# Mutations in a nanobody designed against a DUF2262 domain-containing protein

The target is a DUF2262 domain-containing protein.

Target sequence: MRKLRWNEVCVLWNGEAFNCGTRLCCKTAHAGQMLNLSRDGGSGEEPPSRDALFWKRLKEELPELDLKARAVLQNAFPGERIAALPLTELALDQGESYGAFSLGYDAGDTPAGRLYLFVAFDEAFRPVPEPICEVC

Starting nanobody, numbered sequentially rather than by an antibody scheme: QVQLQESGGGLVQSGGSLRLSCAASRNILDFAQMGWYRQAPGNQRELVASIFINGMTIYVDSVKGRFTISRDIAENTVYLQMNSLNPEDTAVYYCKGREKGRHRAPIYWGKGTQVTVSS

Predicted starting complex, target first:
Amino acid sequence: MRKLRWNEVCVLWNGEAFNCGTRLCCKTAHAGQMLNLSRDGGSGEEPPSRDALFWKRLKEELPELDLKARAVLQNAFPGERIAALPLTELALDQGESYGAFSLGYDAGDTPAGRLYLFVAFDEAFRPVPEPICEVC
Amino acid sequence: QVQLQESGGGLVQSGGSLRLSCAASRNILDFAQMGWYRQAPGNQRELVASIFINGMTIYVDSVKGRFTISRDIAENTVYLQMNSLNPEDTAVYYCKGREKGRHRAPIYWGKGTQVTVSS
């Protein structure tokens, strides 16, 4: 199965490709909200990515993956209004602890910076139960 | 260079308590997330408890109600209060810190501290 180049992934997801730092990004929509897909861009040559079956499966299953990720977050943080947080990112190549891909939720501004909550998924599309915090 | 140094481990009888400390070599508010992980012989390292920079905390089910993660920002230290210990809690306990930042933010591990719970 041929690996897709980033522009081909963006076409499949009806999105607009752009670079954000060292990452390849794709601005698209999910459930009426903006969603940014991202992966490593490398330096120079675009690194190999996933095949079309992976990207098609991910797109088709995204509504269910979103629910599973929110369930992980709600279990970890029972007092938080997880349903109110927008899904804003779907990212690959974030490092070992982020699984095969991850879903990122914008948790808003804090004194420490803007907070994002991530749920990693393994190669079998199963969620990892430990959420990850990013702050910028 | 970031250093994380655990202390407070030891031998304790079942039903007893221990308090672990993780002293960081720099401001713990430089970390988006810090936590405690444990590894028993023959097992994978597993999450015990984690604390986010905003103070939100995570616990695995097996320690809820018995363990409490906390921090002292002025002392650059994260704690794990372990109560009602049982032999299944026997493991090496590691401190982990993940820096602020996006994607691939650096992760640091301590060297670990042994906790042994006798029956």
């Amino acid at each position: 199965m041929r690996k897709l180049r980033w522009n081909e992934v963006c076409v499949l997801w009806n999105g607009e490709a752009f670079n954000c730092g060292t990452r390849l990004c794709c601005k698209t929509a999910h459930a009426g909200q903006m969603l940014n897909l991202s992966r490593d861009g490398g330096s120079g040559e675009e690194p190999p990515s996933r095949d079309a079956l992976f990207w098609k499966r991910l797109k088709e299953e995204l509504p269910e993956l979103d629910l599973k990720a929110r369930a992980v977050l709600q279990n970890a943080f029972p007092g938080e209004r997880i349903a109110a947080l927008p899904l804003t990112e779907l990212a690959l190549d974030q490092g070992e602890s982020y699984g095969a891909f991850s879903l990122g939720y914008d948790a808003g501004d804090t004194p420490a910076g803007r907070l994002y909550l991530f749920v990693a998924f393994d190669e079998a599309f199963r969620p990892v139960p430990e959420p990850i915090c990013e702050v910028c | 260079q970031v250093q994380l140094q655990e202390s407070g481990g030891g031998l304790v009888q079942s039903g007893g308590s221990l308090r672990l400390s993780c002293a960081a070599s720099r401001n713990i508010l430089d970390f988006a997330q810090m936590g405690w992980y444990r590894q028993a012989p023959g097992n994978q390292r597993e999450l015990v408890a984690s604390i986010f920079i905003n103070g939100m905390t995570i616990y695995v089910d097996s320690v809820k109600g018995r363990f409490t993660i906390s921090r002292d920002i002025a002392e650059n230290t994260v704690y794990l209060q372990m109560n009602s210990l049982n032999p299944e809690d026997t493991a090496v306990y590691y401190c982990k810190g993940r820096e602020k930042g996006r994607h691939r933010a650096p992760i640091y591990w301590g060297k670990g501290t042994q906790v042994t719970v006798s029956s």

Every structure and binding outcome described here is a computational prediction, not a measurement.

## A to E at position 32 and R to A at position 102

With E32 in CDR1 and A102 in CDR3, the mutant comes out far behind the starting design in the prediction. Originally, binder A32 rests against target C133 and V135, while binder R102 forms salt bridges with target E89 and E134. The mutant cannot be placed reliably. Adding an acid and removing a base near these glutamates is plausibly unfavorable, but the two effects cannot be separated.

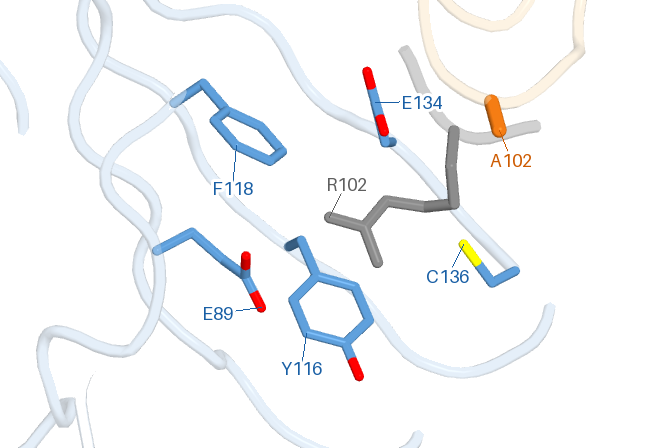
R to A at position 102, with the old side chain in gray, the new one in orange, and target residues including E89, Y116 and E134 in blue. Here and below, any dashes link polar atoms that lie close in one sampled model; only those that persist from model to model count as bonds in the text.

## F to E at position 52 and H to Y at position 103

Combining E52 in CDR2 with Y103 in CDR3 is predicted to weaken binding greatly. In the starting design, F52 lies against target F77, L117, P131 and C133, and H103 hydrogen-bonds to target E89. No dependable binding mode emerges for the mutant. Burying a carboxylate in that nonpolar patch is a likely cost, although the tyrosine may contribute.

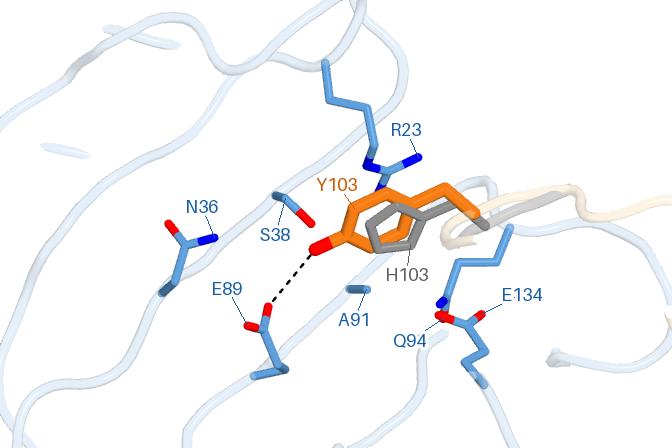
H to Y at position 103, near target R23, E89, Q94 and E134.

## K to R at position 100 and R to I at position 102

The modelled interface deteriorates when CDR3 carries R100 and I102. Binder R100 gains a hydrogen bond to the backbone of target A112, which the lysine only grazes. Binder I102 still touches target E134, but loses the salt bridges and the packing against target Y116 and C136. Those losses appear to outweigh the new bond.

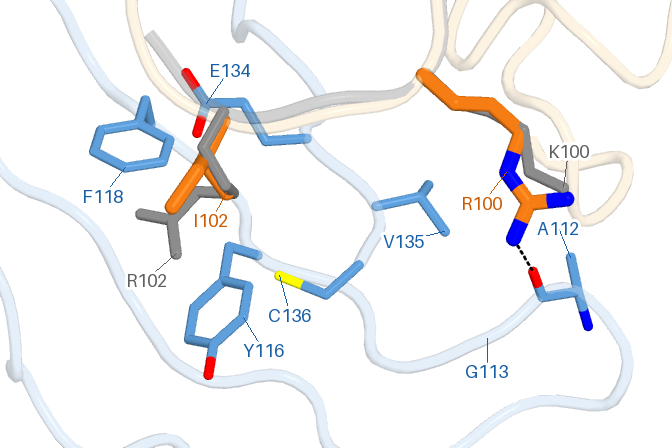
K to R at position 100 and R to I at position 102, with target A112, Y116 and E134.

## H to T at position 103

On its own, H to T at position 103 leaves the mutant far behind in the prediction, with no trustworthy placement. The binder's histidine packs against target R23 and Q94 and hydrogen-bonds to target E89. A short, branched threonine probably cannot fill the same space.

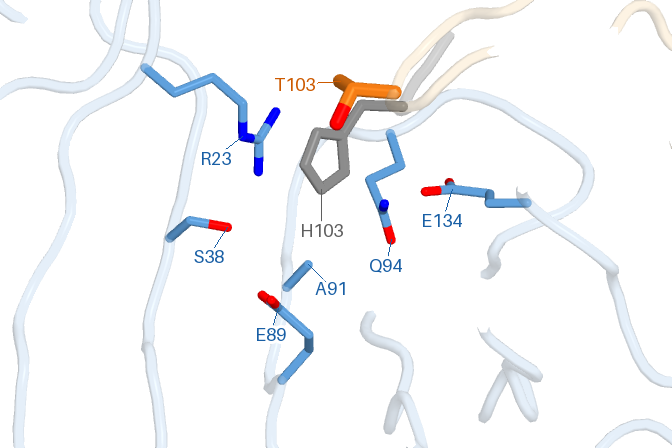
H to T at position 103, beside target R23, E89 and Q94.

## R to T at position 98 and R to F at position 104

Exchanging these CDR3 arginines for T98 and F104 is predicted to weaken binding severely. Binder R98 hydrogen-bonds to target Y98 and the backbone of target C133, and binder R104 forms a salt bridge with target D40. Neither replacement offers arginine's charge or reach for hydrogen bonding, but the mutant complex is too uncertain to show new contacts.

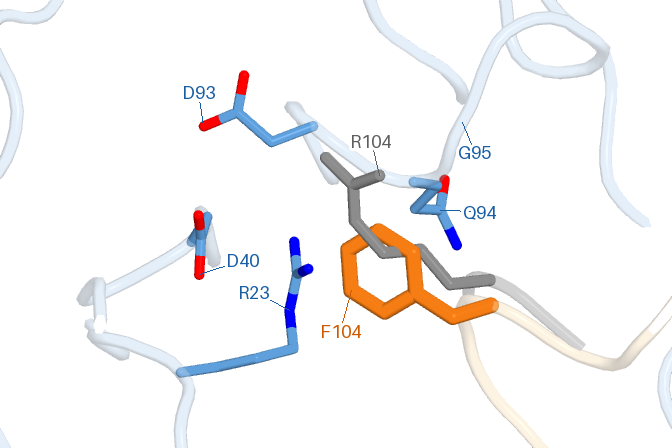
R to F at position 104, with target D40, D93 and Q94.

## F to L at position 52

With F to L at position 52, the modelled interface improves, and this mutant replaces the starting design as the current lead. Leucine keeps the contacts with target F77 and C133 and gives up those with target L117 and P131, while binder Q33 gains packing against C133. A smaller hydrophobic side chain may let neighboring residues settle against the target strand.

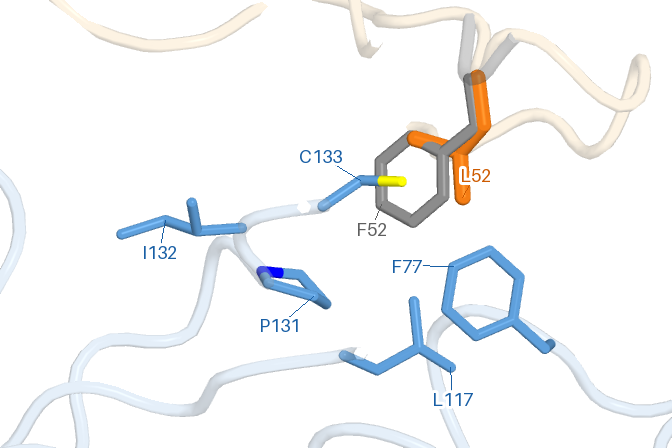
F to L at position 52, among target F77, L117, P131 and C133.

## L to I at position 52 and R to N at position 98

The mutant bearing I52 and N98 falls far behind the current lead in the prediction. Isoleucine retains leucine's partners and adds target L115. In the lead, binder R98 hydrogen-bonds to target S97 and lies against target Y98 and I132, whereas asparagine scarcely reaches I132. Binder Q33 also loses its hydrogen bond to the backbone of target P131. The shortened residue 98 is the likelier cause, though it is not tested alone.

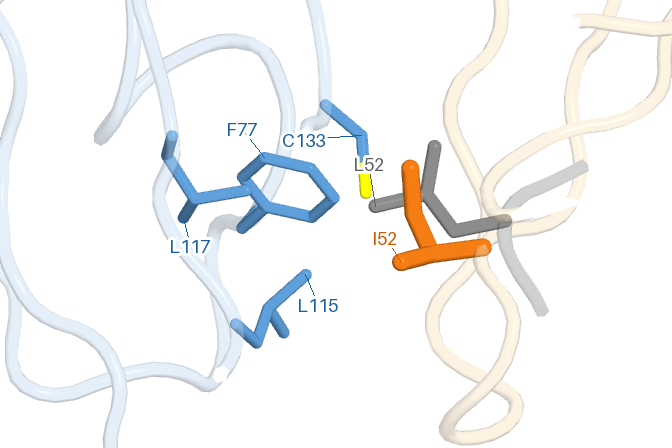
L to I at position 52, with target F77, L115 and C133.

## A to Q at position 32 and K to N at position 100

Introducing Q32 and N100 makes the modelled interface deteriorate sharply. Glutamine packs against target C133 and E134 and adds a hydrogen bond to the backbone of target V135. Asparagine has no lasting contact, where lysine's is already marginal, and binder R98 loses its packing on target I132. The larger residue 32 may disturb the fit along this strand.

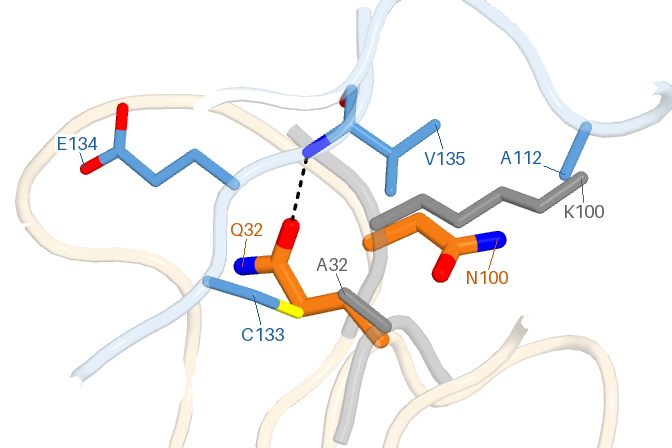
A to Q at position 32 and K to N at position 100, near target A112, C133, E134 and V135.

## R to L at position 102 and H to Y at position 103

Together, L102 and Y103 are predicted to weaken binding. Tyrosine preserves histidine's packing, adds target A91, and hydrogen-bonds to target E89 in place of the current lead's partner, target Q94. Binder N54 also gains contact with target L115. Leucine, however, only touches target E134 and C136, so the missing salt bridges are a reasonable explanation, as with isoleucine.

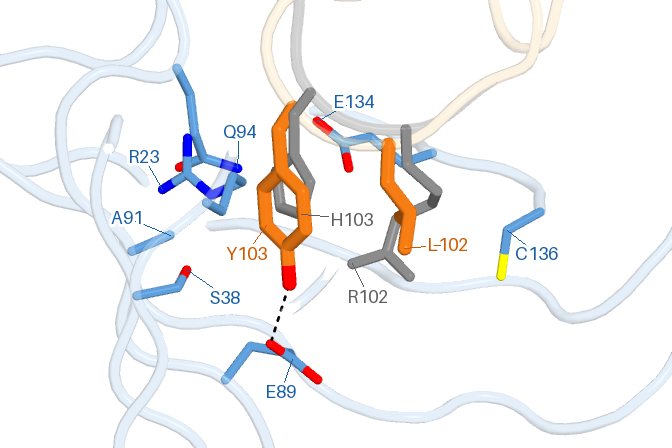
R to L at position 102 and H to Y at position 103, with target R23, E89, Q94 and E134.

## I to M at position 53 and R to Y at position 98

Pairing M53 in CDR2 with Y98 in CDR3 puts the mutant far behind in the prediction, without a credible bound arrangement. In the lead, binder I53 touches target A112, and binder R98 reaches target S97, Y98 and I132. A rigid ring may be unable to follow arginine's path, although methionine could share the blame.

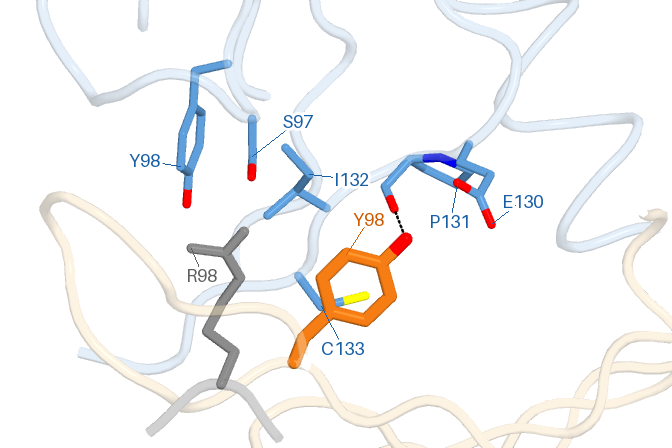
R to Y at position 98, near target S97, Y98 and I132.

## I to V at position 53 and I to P at position 58

With V53 and P58 in CDR2, the modelled interface deteriorates. Valine still meets target A112, while proline keeps target A76 and F77 but loses target P131. New contacts elsewhere do not compensate: binder K96 forms a salt bridge with target E130, and binder K64 and K100 hydrogen-bond to the backbones of target N75 and A112, respectively. Proline's short reach or constrained backbone may be responsible.

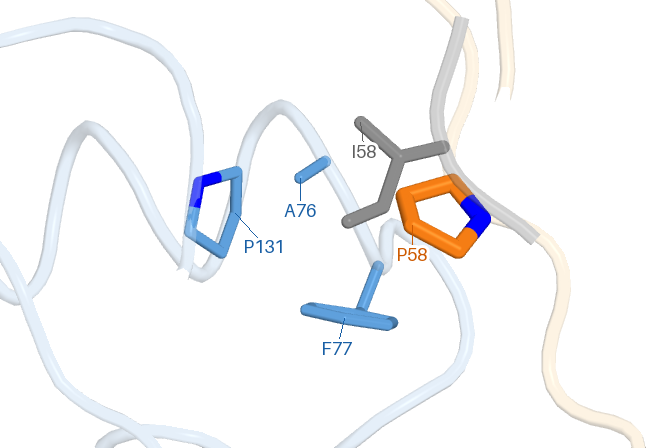
I to P at position 58, with target A76, F77 and P131.

## I to D at position 58

The single mutation I to D at position 58 is predicted to weaken binding. Aspartate also keeps target A76 and F77 while losing P131, and binder R104 loses its backbone hydrogen bond with target Q94. This nonpolar patch seems to prefer a larger, uncharged partner.

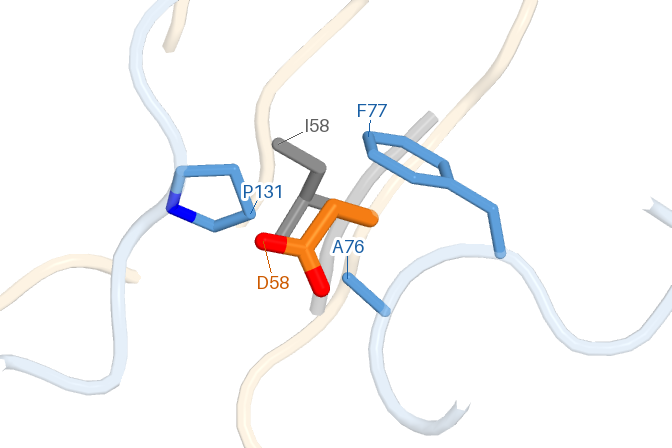
I to D at position 58, beside target A76, F77 and P131.

## G to Q at position 101 and I to Q at position 107

Glutamines at CDR3 positions 101 and 107 bring a large deterioration in the modelled interface. The backbone hydrogen bond between binder G101 and target V135 disappears, while residue 107 only brushes target S97 in either form. Binder R98 loses its bond to S97, and binder R104 its packing on target Q94. Glycine may permit a loop shape that glutamine disfavors, though neither mutation is isolated.

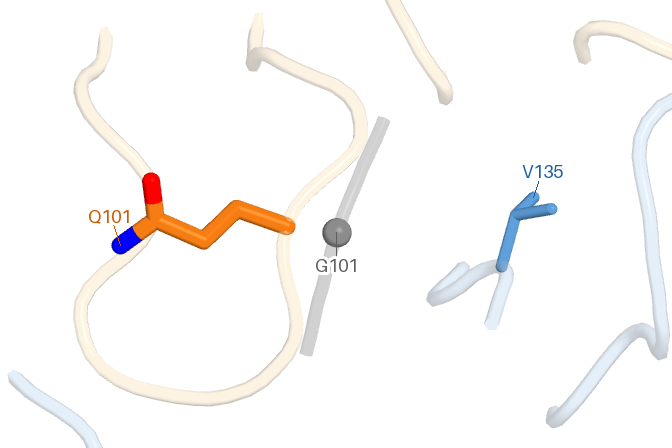
G to Q at position 101, next to target V135.

## H to E at position 103

The mutant with H to E at position 103 comes out far behind in the prediction. Glutamate keeps histidine's packing partners and trades its hydrogen bond to target Q94 for a salt bridge with target R23. Neighboring binder R104, however, loses both its backbone bond and its packing with Q94. Repulsion from nearby target E89 and E134 may shift the loop.

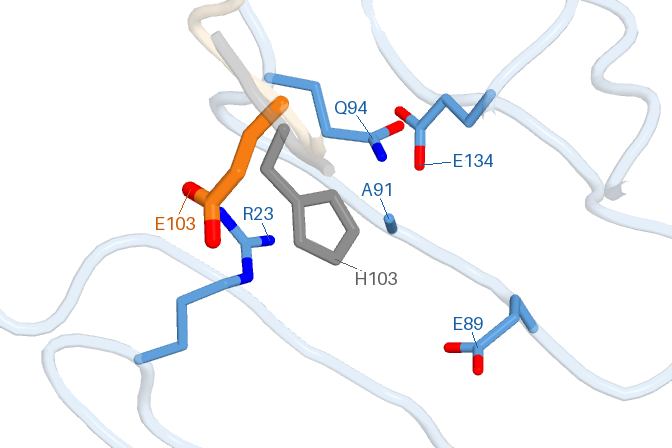
H to E at position 103, among target R23, E89, Q94 and E134.

## R to P at position 104

Predicted binding weakens greatly with R to P at position 104. Arginine supplies a salt bridge to target D40 and hydrogen bonds to the backbones of target D93 and Q94. Proline retains only a faint contact with Q94, and binder R102 loses its packing on target Y116. These losses fit a residue that has neither a charge nor a backbone NH.

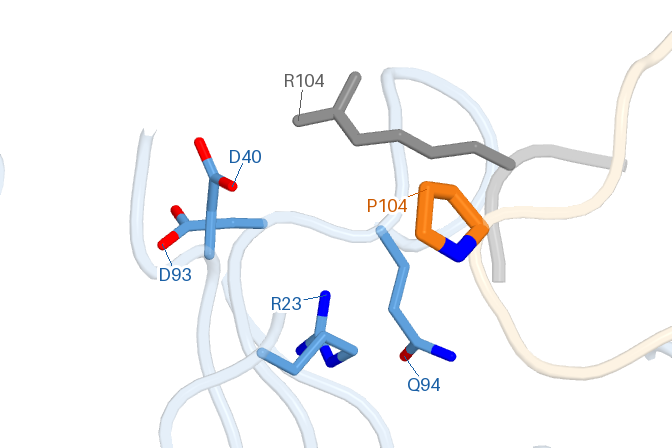
R to P at position 104, near target D40, D93 and Q94.

## I to T at position 58 and R to S at position 98

The combination of T58 and S98 lands far behind the current lead in the prediction. Threonine adds a hydrogen bond to the backbone of target A76 but loses target P131, and serine makes no persistent contact. Binder Q33 and R104 lose hydrogen bonds to the backbones of target P131 and Q94, respectively. Both shortened side chains may contribute.

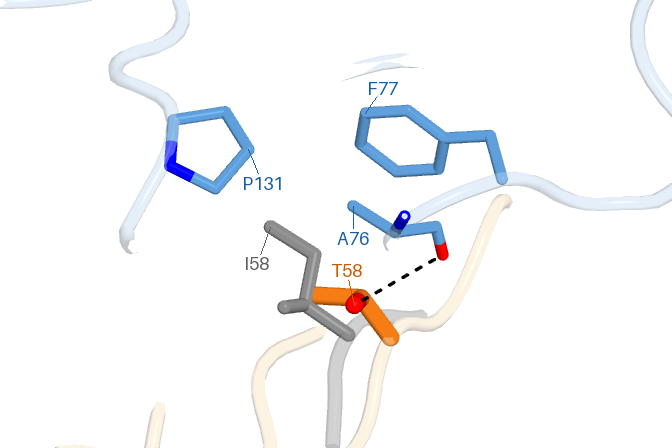
I to T at position 58, with target A76, F77 and P131.

## M to L at position 56 and I to Y at position 58

Placing L56 and Y58 in CDR2 is predicted to strengthen binding, and the mutant becomes the current lead. Leucine keeps methionine's contacts with target F77 and E80, and tyrosine keeps isoleucine's with target A76, F77 and P131. Binder N54 gains packing on target L115. The aromatic ring may cover the patch better, but such similar contacts do not establish why the pair helps or which mutation matters.

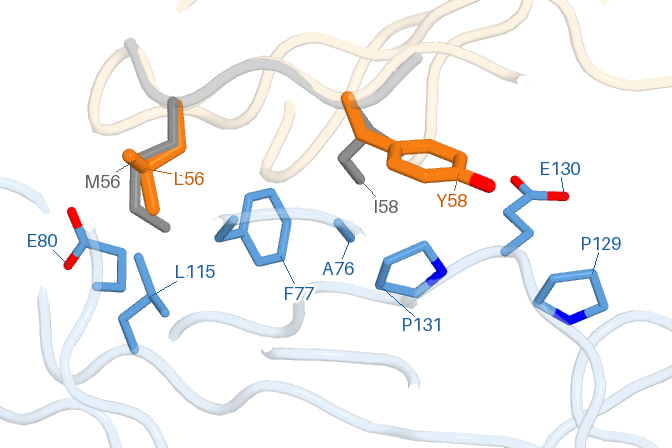
M to L at position 56 and I to Y at position 58, with target A76, F77, E80 and P131.

## The final design and what the target wants

The best design overall carries F to L at position 52, M to L at position 56 and I to Y at position 58. It comes out ahead of the starting nanobody, with a confidently predicted interface.

Final sequence: QVQLQESGGGLVQSGGSLRLSCAASRNILDFAQMGWYRQAPGNQRELVASILINGLTYYVDSVKGRFTISRDIAENTVYLQMNSLNPEDTAVYYCKGREKGRHRAPIYWGKGTQVTVSS

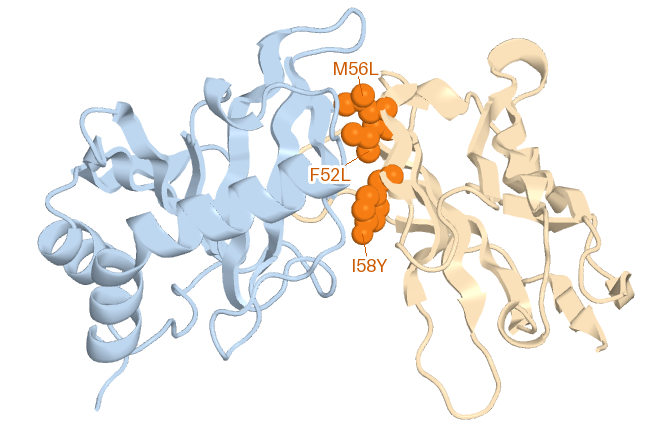
The final complex, with the target in pale blue, the binder in pale orange, and side chains that differ from the start as orange spheres.

The predictions favor a positively charged CDR3: R102 paired with target E89 and E134, R104 with target D40, and R98 reaching target S97, Y98 and I132. They also favor keeping binder H103 and the small A32 and G101 beside the target strand that carries V135. Binder Q33 bonds to the target backbone, and framework Y37 and L47 meet target E130, though these positions are untested.

In CDR2, the predictions favor hydrophobic or aromatic side chains around target F77, with leucine at position 52 and the L56 and Y58 pair. They argue against replacing the interface arginines, against acids at positions 58 and 103 (and possibly 32 and 52), and against proline at position 104 and probably 58. In these models, an added hydrogen bond or salt bridge does not make up for disturbing the established contacts.